# Nanobody contacts on a GIY-YIG nuclease strand

A lone tryptophan marks this site on the GIY-YIG nuclease family protein from Idiomarina sp. 29L. It lies in a beta strand, with other strands, helices and loops nearby. All structures and binding effects described here come from modelling, and none is an experimental result.

Target sequence: MSWFVYILKCSDNTYYTGVTKDLKRRVEEHNGDDKKAAKYTKSRRPVCLFWSEPHESRSSACQREAAIKRMRRTEKVELASGV

Starting nanobody: QVQLQESGGGLVQAGGSLRLSCAASGNIRSVRVFGWYRQAPGKERELVASIYSNGITFYADSVKGRFTISRDNAKNTVYLQMNSLKPEDTAVYYCAADRNGVLLYDYRTPGARIYWGQGTQVTVSS

Predicted structure:
Amino acid sequence: MSWFVYILKCSDNTYYTGVTKDLKRRVEEHNGDDKKAAKYTKSRRPVCLFWSEPHESRSSACQREAAIKRMRRTEKVELASGV
Amino acid sequence: QVQLQESGGGLVQAGGSLRLSCAASGNIRSVRVFGWYRQAPGKERELVASIYSNGITFYADSVKGRFTISRDNAKNTVYLQMNSLKPEDTAVYYCAADRNGVLLYDYRTPGARIYWGQGTQVTVSS
């Protein structure tokens, strides 16, 4: 079973990082479910999937999420372009 | 730019096997996910299998246990081994490459940049 670390690009060109088991459900929640969306993304809709990476465990995904959250915007862009 | 060229399609009897190949060229170091999609007449294109740069694979439920995706990095080629083929596997099979890891989500995602091959026909007769 795979865990996903993901980055969303928000309507204000900022980025949101999260972890989920189901990318499609989670992106739909961010865009359309006021109770389940994060406060950050709800106020910045629409959001789109910008990057994802599968992991074998929740622990590995959470470690990666934390590392990505420390990245500058330019580092997140470079991550998604493969440089 | 990434260029993808499929081969290995054809006609096969139910229960048989085929191996599809996808040769990748161009700026392939930036590709994070290779995948195979298929499209049967009158249906939307659906994900069959994908392989991420970290080696993790993903399969549609309809093909689990029968299909295997693999990659030969020396040849920059991605394979789909298709065993125990059924008539419902009949479709055009497309190789796809994606830099962002959005293949599993939805290839039509706004801002997605998916590179596609031209497709190869697989026909499974009963």
């Amino acid at each position: 079973m795979s865990w996903f670390v993901y980055i969303l690009k928000c309507s204000d060109n900022t980025y949101y990082t999260g972890v989920t088991k189901d990318l499609k459900r989670r992106v739909e929640e961010h865009n359309g479910d006021d109770k389940k969306a994060a406060k950050y993304t709800k106020s910045r809709r629409p959001v789109c999937l910008f990057w994802s990476e599968p992991h074998e465990s929740r622990s590995s995904a959470c470690q990666r999420e934390a590392a990505i959250k420390r990245m500058r915007r330019t580092e997140k862009v470079e991550l998604a372009s493969g440089v | 730019q990434v260029q993808l060229q499929e081969s290995g399609g054809g006609l096969v009897q139910a229960g048989g096997s085929l191996r599809l190949s996808c040769a990748a060229s161009g700026n392939i170091r930036s590709v994070r996910v290779f995948g195979w999609y298929r499209q049967a007449p009158g249906k939307e294109r659906e994900l069959v299998a994908s392989i991420y740069s970290n080696g993790i694979t993903f399969y549609a439920d309809s093909v689990k246990g029968r299909f295997t995706i693999s990659r030969d990095n020396a040849k920059n080629t991605v394979y789909l081994q298709m065993n125990s083929l059924k008539p419902e596997d009949t479709a055009v099979y497309y190789c796809a490459a994606d830099r962002n890891g959005v293949l599993l989500y939805d290839y039509r995602t706004p801002g997605a940049r998916i590179y596609w091959g031209q497709g190869t026909q697989v026909t499974v007769s009963s």

Numbering is sequential along each chain, with no antibody scheme. Mutations are always in the binder, and each mutant is built on and compared with the incumbent, the best design so far.

## CDR3 and the hydrophobic patch

The first mutant combines Y to L at position 52, L to E at 104 and Y to R at 105, and it underperforms in silico. No reliable pose emerges. In the incumbent, binder Y52 rests on target P54, L104 on target F4, and Y105 on target L23, K24, V27 and L49. Placing charges against this largely nonpolar surface is a plausible cause.

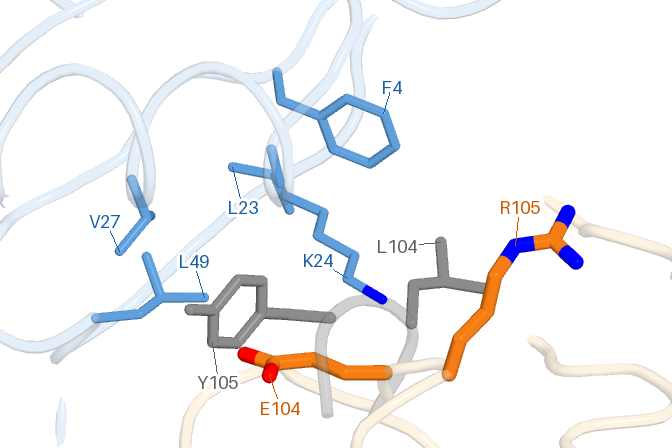
Y to R at 105 and L to E at 104, overlaid on the earlier pose near target F4, L23, K24, V27 and L49, with old side chains gray, new ones orange and target residues blue. These views use one predicted model apiece and draw its polar contacts as dashes; the text counts only contacts that most of the models share.

R to S at position 99 with Y to V at 105 is predicted to be harmless, with no real gain either. Position 99 only grazes the target before and after. The valine keeps target L23 and K24 but loses V27 and L49, so a smaller hydrophobe seems tolerable here.

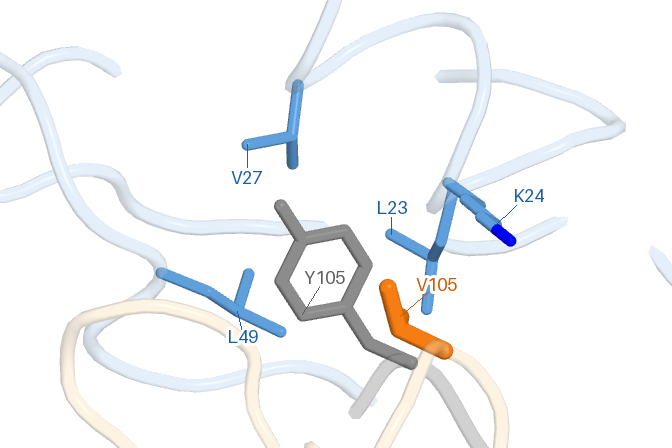
Y to V at 105, with target L23, K24, V27 and L49.

## Position 52 and the strand's end

Y to R at position 52 with P to Y at 110 is disfavored by the calculation, which cannot place the binder with confidence. The mutant gives up the ring lying on target P54 and enlarges a residue that brushes target C48. Either mutation could be responsible.

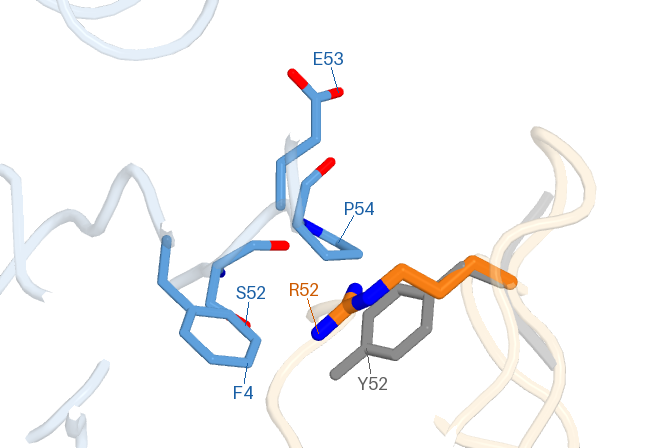
Y to R at 52, overlaid on the earlier pose near target F4, S52, E53 and P54.

R to Q at position 32 with Y to W at 52 is predicted to bind more tightly, and becomes the incumbent. Binder R32 packed on target W51 and formed a salt bridge with E53, whereas the glutamine hydrogen-bonds to the backbone of target S52. The tryptophan covers target E53 as well as P54. Together, the backbone bond and broader ring apparently outweigh the lost salt bridge.

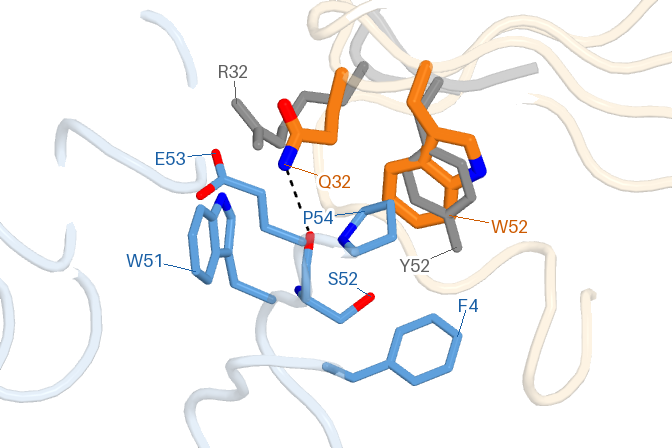
Y to W at 52 and R to Q at 32, with target F4, W51, S52, E53 and P54.

## Along the strand and its flanks

Q to N at position 32, F to N at 58 and R to K at 113 are together computed to be strongly unfavorable, and the pose becomes uncertain. A shorter amide at 32 may not reach the target S52 backbone, and binder F58 was packed against target S2, F4 and P54. Binder R113 only skimmed target S81.

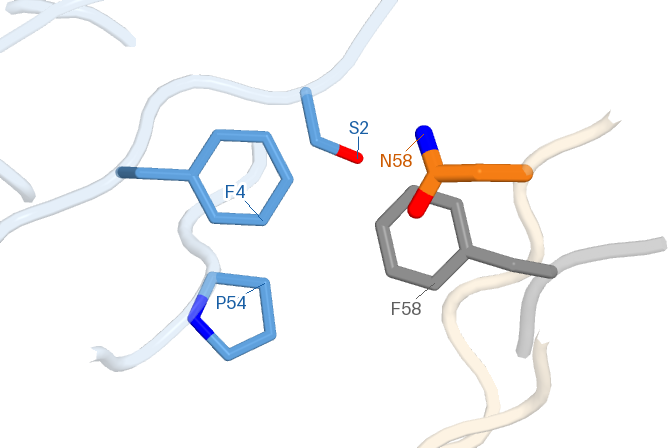
F to N at 58, with target S2, F4 and P54.

With G to N at position 101 and Y to K at 105, the mutant is predicted to bind much more weakly and has no dependable pose. The backbone of binder G101 hydrogen-bonds to target S52, an approach that may leave no room for a side chain. The lysine also brings charge to the patch around target L23 and L49.

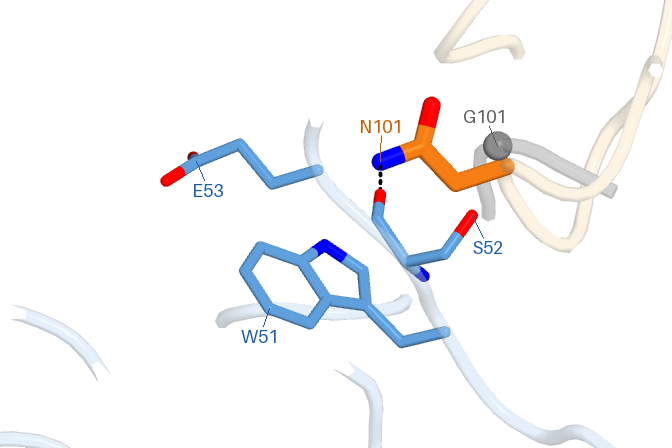
G to N at 101, with target W51, S52 and E53.

G to Y at position 111 is predicted to be helpful and is carried forward. The glycine made no lasting contact, while the tyrosine packs on target K9, C48 and F50. Its ring probably gains by covering nonpolar surface that the glycine could not reach.

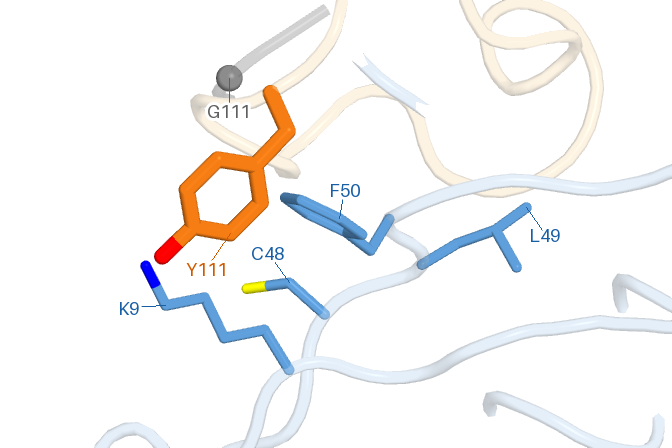
G to Y at 111, with target K9, C48, L49 and F50.

The calculation heavily disfavors N to W at position 54 with D to L at 106 and P to L at 110, and finds no convincing pose. Binder N54 hydrogen-bonded to the backbone of target P54, which a bulky indole is unlikely to reproduce. Binder P110 lay against target C48, while D106 had no stable partner.

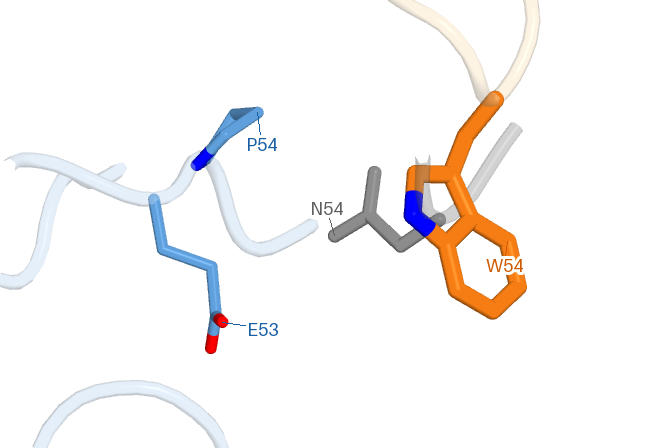
N to W at 54, with target E53 and P54.

F to N at position 58, now alone, is computed to be unfavorable. The asparagine hydrogen-bonds to target S2 but gives up the ring's packing on S2, F4 and P54. The polar bond appears to be poor compensation for that nonpolar cover.

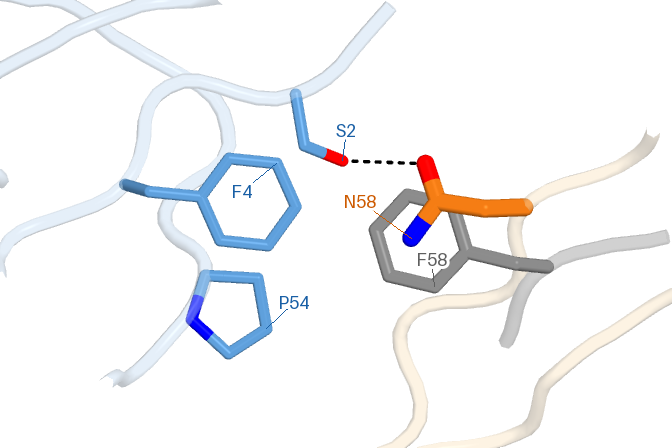
F to N at 58 as a single mutation, with target S2, F4 and P54.

## CDR3 beside the target's helices

S to L at position 30, I to S at 56 and Y to M at 105 underperform in silico by a wide margin. Position 30 still touches target G82, and the methionine adds target K24 and V27 to the tyrosine's current partners, L23 and L49. At 56, however, packing on target P54, H55 and E56 gives way to a hydrogen bond with S2. That loss is the likeliest cause, though it is not isolated.

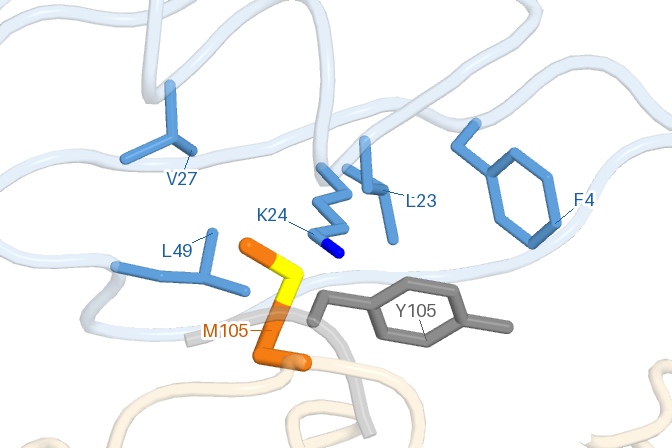
Y to M at 105, with target F4, L23, K24, V27 and L49.

L to G at position 103, Y to W at 105 and R to N at 108 outperform the incumbent in silico and replace it. The tryptophan keeps target L23 and L49, adds F4 and hydrogen-bonds to S52, while binder N100 gains packing on target W51. Positions 103 and 108 have no persistent contact before or after. The indole, both hydrophobic and a hydrogen-bond donor, is a reasonable explanation, but the credit belongs to the set.

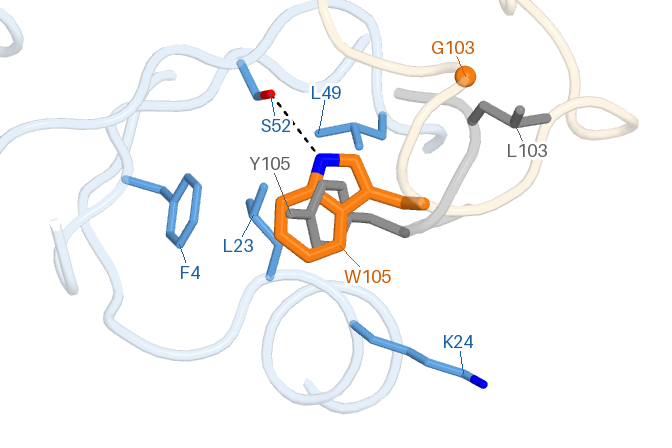
Y to W at 105 and L to G at 103, with target F4, L23, K24, L49 and S52.

L to I at position 104, T to S at 109 and R to K at 113 are favored by the calculation, and all are kept. Positions 104 and 109 stay clear of the target, and the lysine just brushes target S81. Elsewhere, binder W52 gains target S52, while N100 loses target W51 and P110 loses target C48. These shifts do not clearly explain the gain.

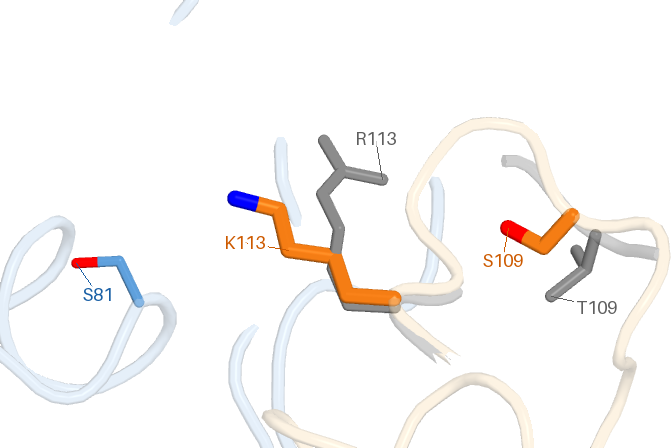
R to K at 113 and T to S at 109, with target S81.

## The backbone pairing

I to G at position 56, N to P at 100 and G to F at 101 are predicted to be very harmful, leaving no trustworthy pose. Binder N100 hydrogen-bonds to the target F50 backbone, pairs main chain to main chain with S52 and packs on A80. Proline lacks a backbone NH, phenylalanine may crowd the G101 bond to target S52, and glycine at 56 removes the side chain on target P54, H55 and E56.

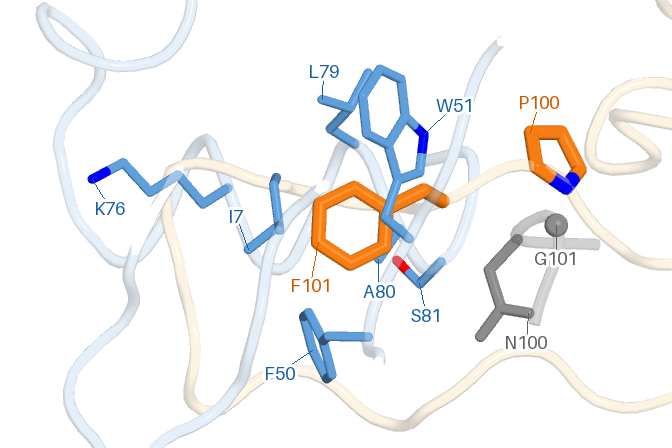
N to P at 100 and G to F at 101, overlaid on the earlier pose near target F50, W51, L79 and A80.

N to V at position 100 with G to L at 101 is also predicted to bind far more weakly, again without a settled pose. Valine cannot replace the amide's bond to the target F50 backbone, and leucine may push the loop away from target S52.

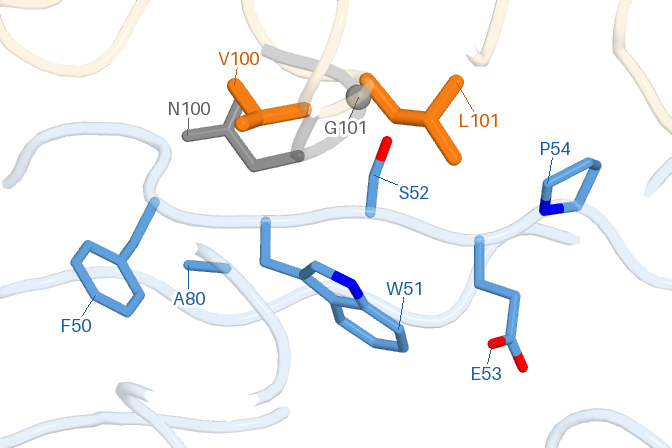
N to V at 100 and G to L at 101, with target F50, W51, S52 and A80.

N to G at position 100 alone is computed to be unfavorable. The main-chain bond to target S52 survives, but the F50 bond and A80 packing disappear, and binder W52 loses its contact with target S52. The asparagine side chain thus seems to contribute beyond the backbone pairing.

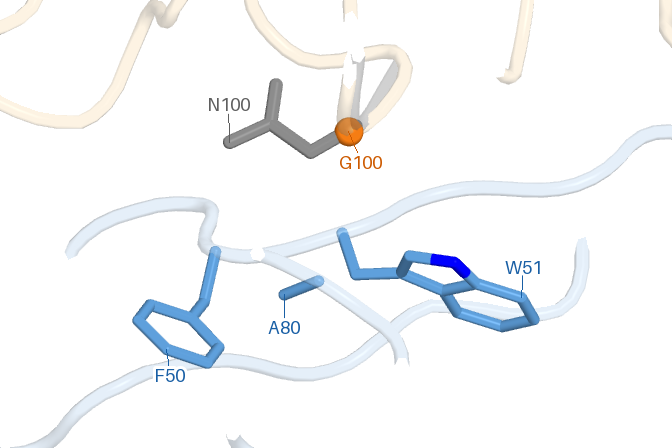
N to G at 100, with target F50, W51 and A80.

Q to V at position 32, N to P at 54 and G to F at 101 are strongly disfavored by the calculation, and no firm pose results. Each replaces a residue that bonds to the target: Q32 and G101 to target S52, and N54 to target P54. Their individual costs cannot be separated.

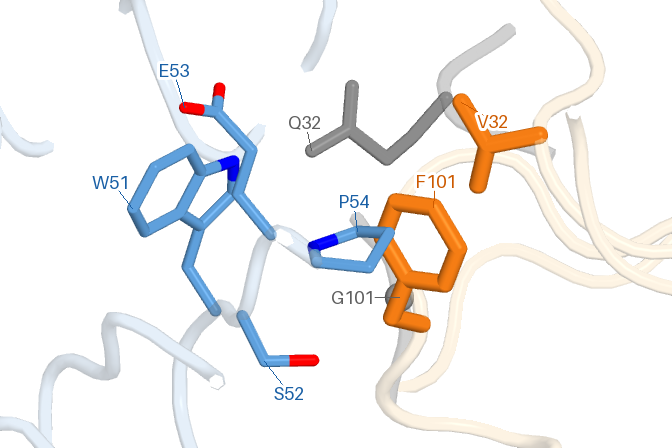
G to F at 101 and Q to V at 32, with target W51, S52, E53 and P54.

## The surface around target K9

Y to R at position 111 is predicted to bind more weakly. The arginine still packs on target K9 and C48, but it loses F50 and sets a positive charge near K9. Repulsion and lost aromatic packing probably both contribute.

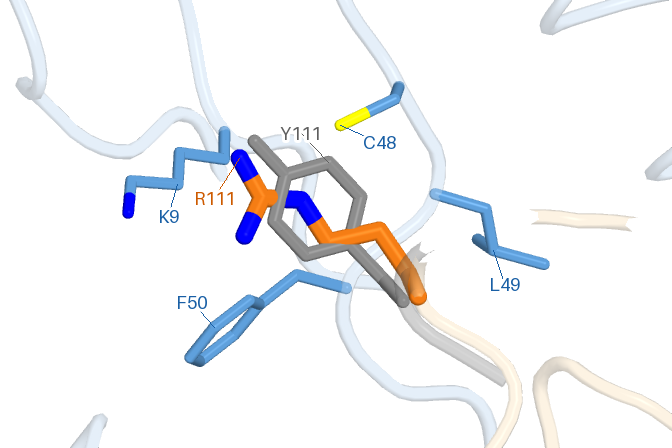
Y to R at 111, with target K9, C48, L49 and F50.

## The complex and what the target wants

The best design carries Q32, W52, G103, I104, W105, N108, S109, Y111 and K113. It far outperforms the start in silico, and its interface is modelled with confidence.

Final nanobody: QVQLQESGGGLVQAGGSLRLSCAASGNIRSVQVFGWYRQAPGKERELVASIWSNGITFYADSVKGRFTISRDNAKNTVYLQMNSLKPEDTAVYYCAADRNGVGIWDYNSPYAKIYWGQGTQVTVSS

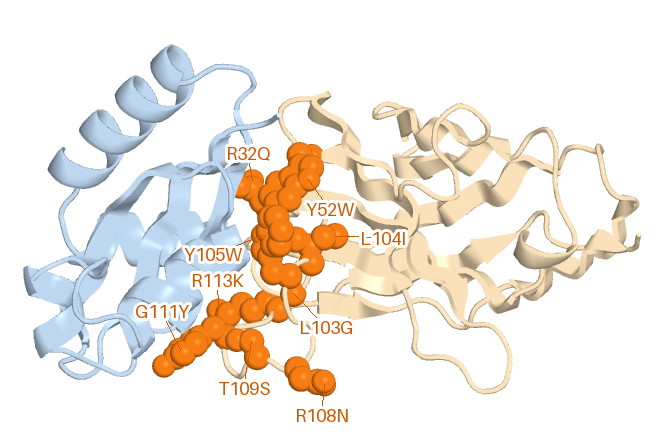
The whole final complex, with the target pale blue, the binder pale orange and side chains that differ from the start as orange spheres.

The predictions favor a binder that hydrogen-bonds along the target's F50 to P54 stretch. Binder Q32, N54 and N100 supply amides, and G101 lets the backbone come close. Every mutant that replaces the glycine fares much worse, though always with other mutations present.

Around that polar core, the predictions favor aromatic and aliphatic cover. Binder W52, I56 and F58 surround target P54, V102 lies on target L49 and F50, W105 covers target F4, L23 and L49, and Y111 covers target K9, C48 and F50. Single mutations directly support F58, N100 and Y111, while the rest of the case comes from combinations and contacts.

The calculations argue against positive charge beside target K9 and against trading hydrophobic packing for a small polar contact. Less directly, they also disfavor charge on the L23 and L49 patch, and proline or bulk where the binder meets the target's backbone.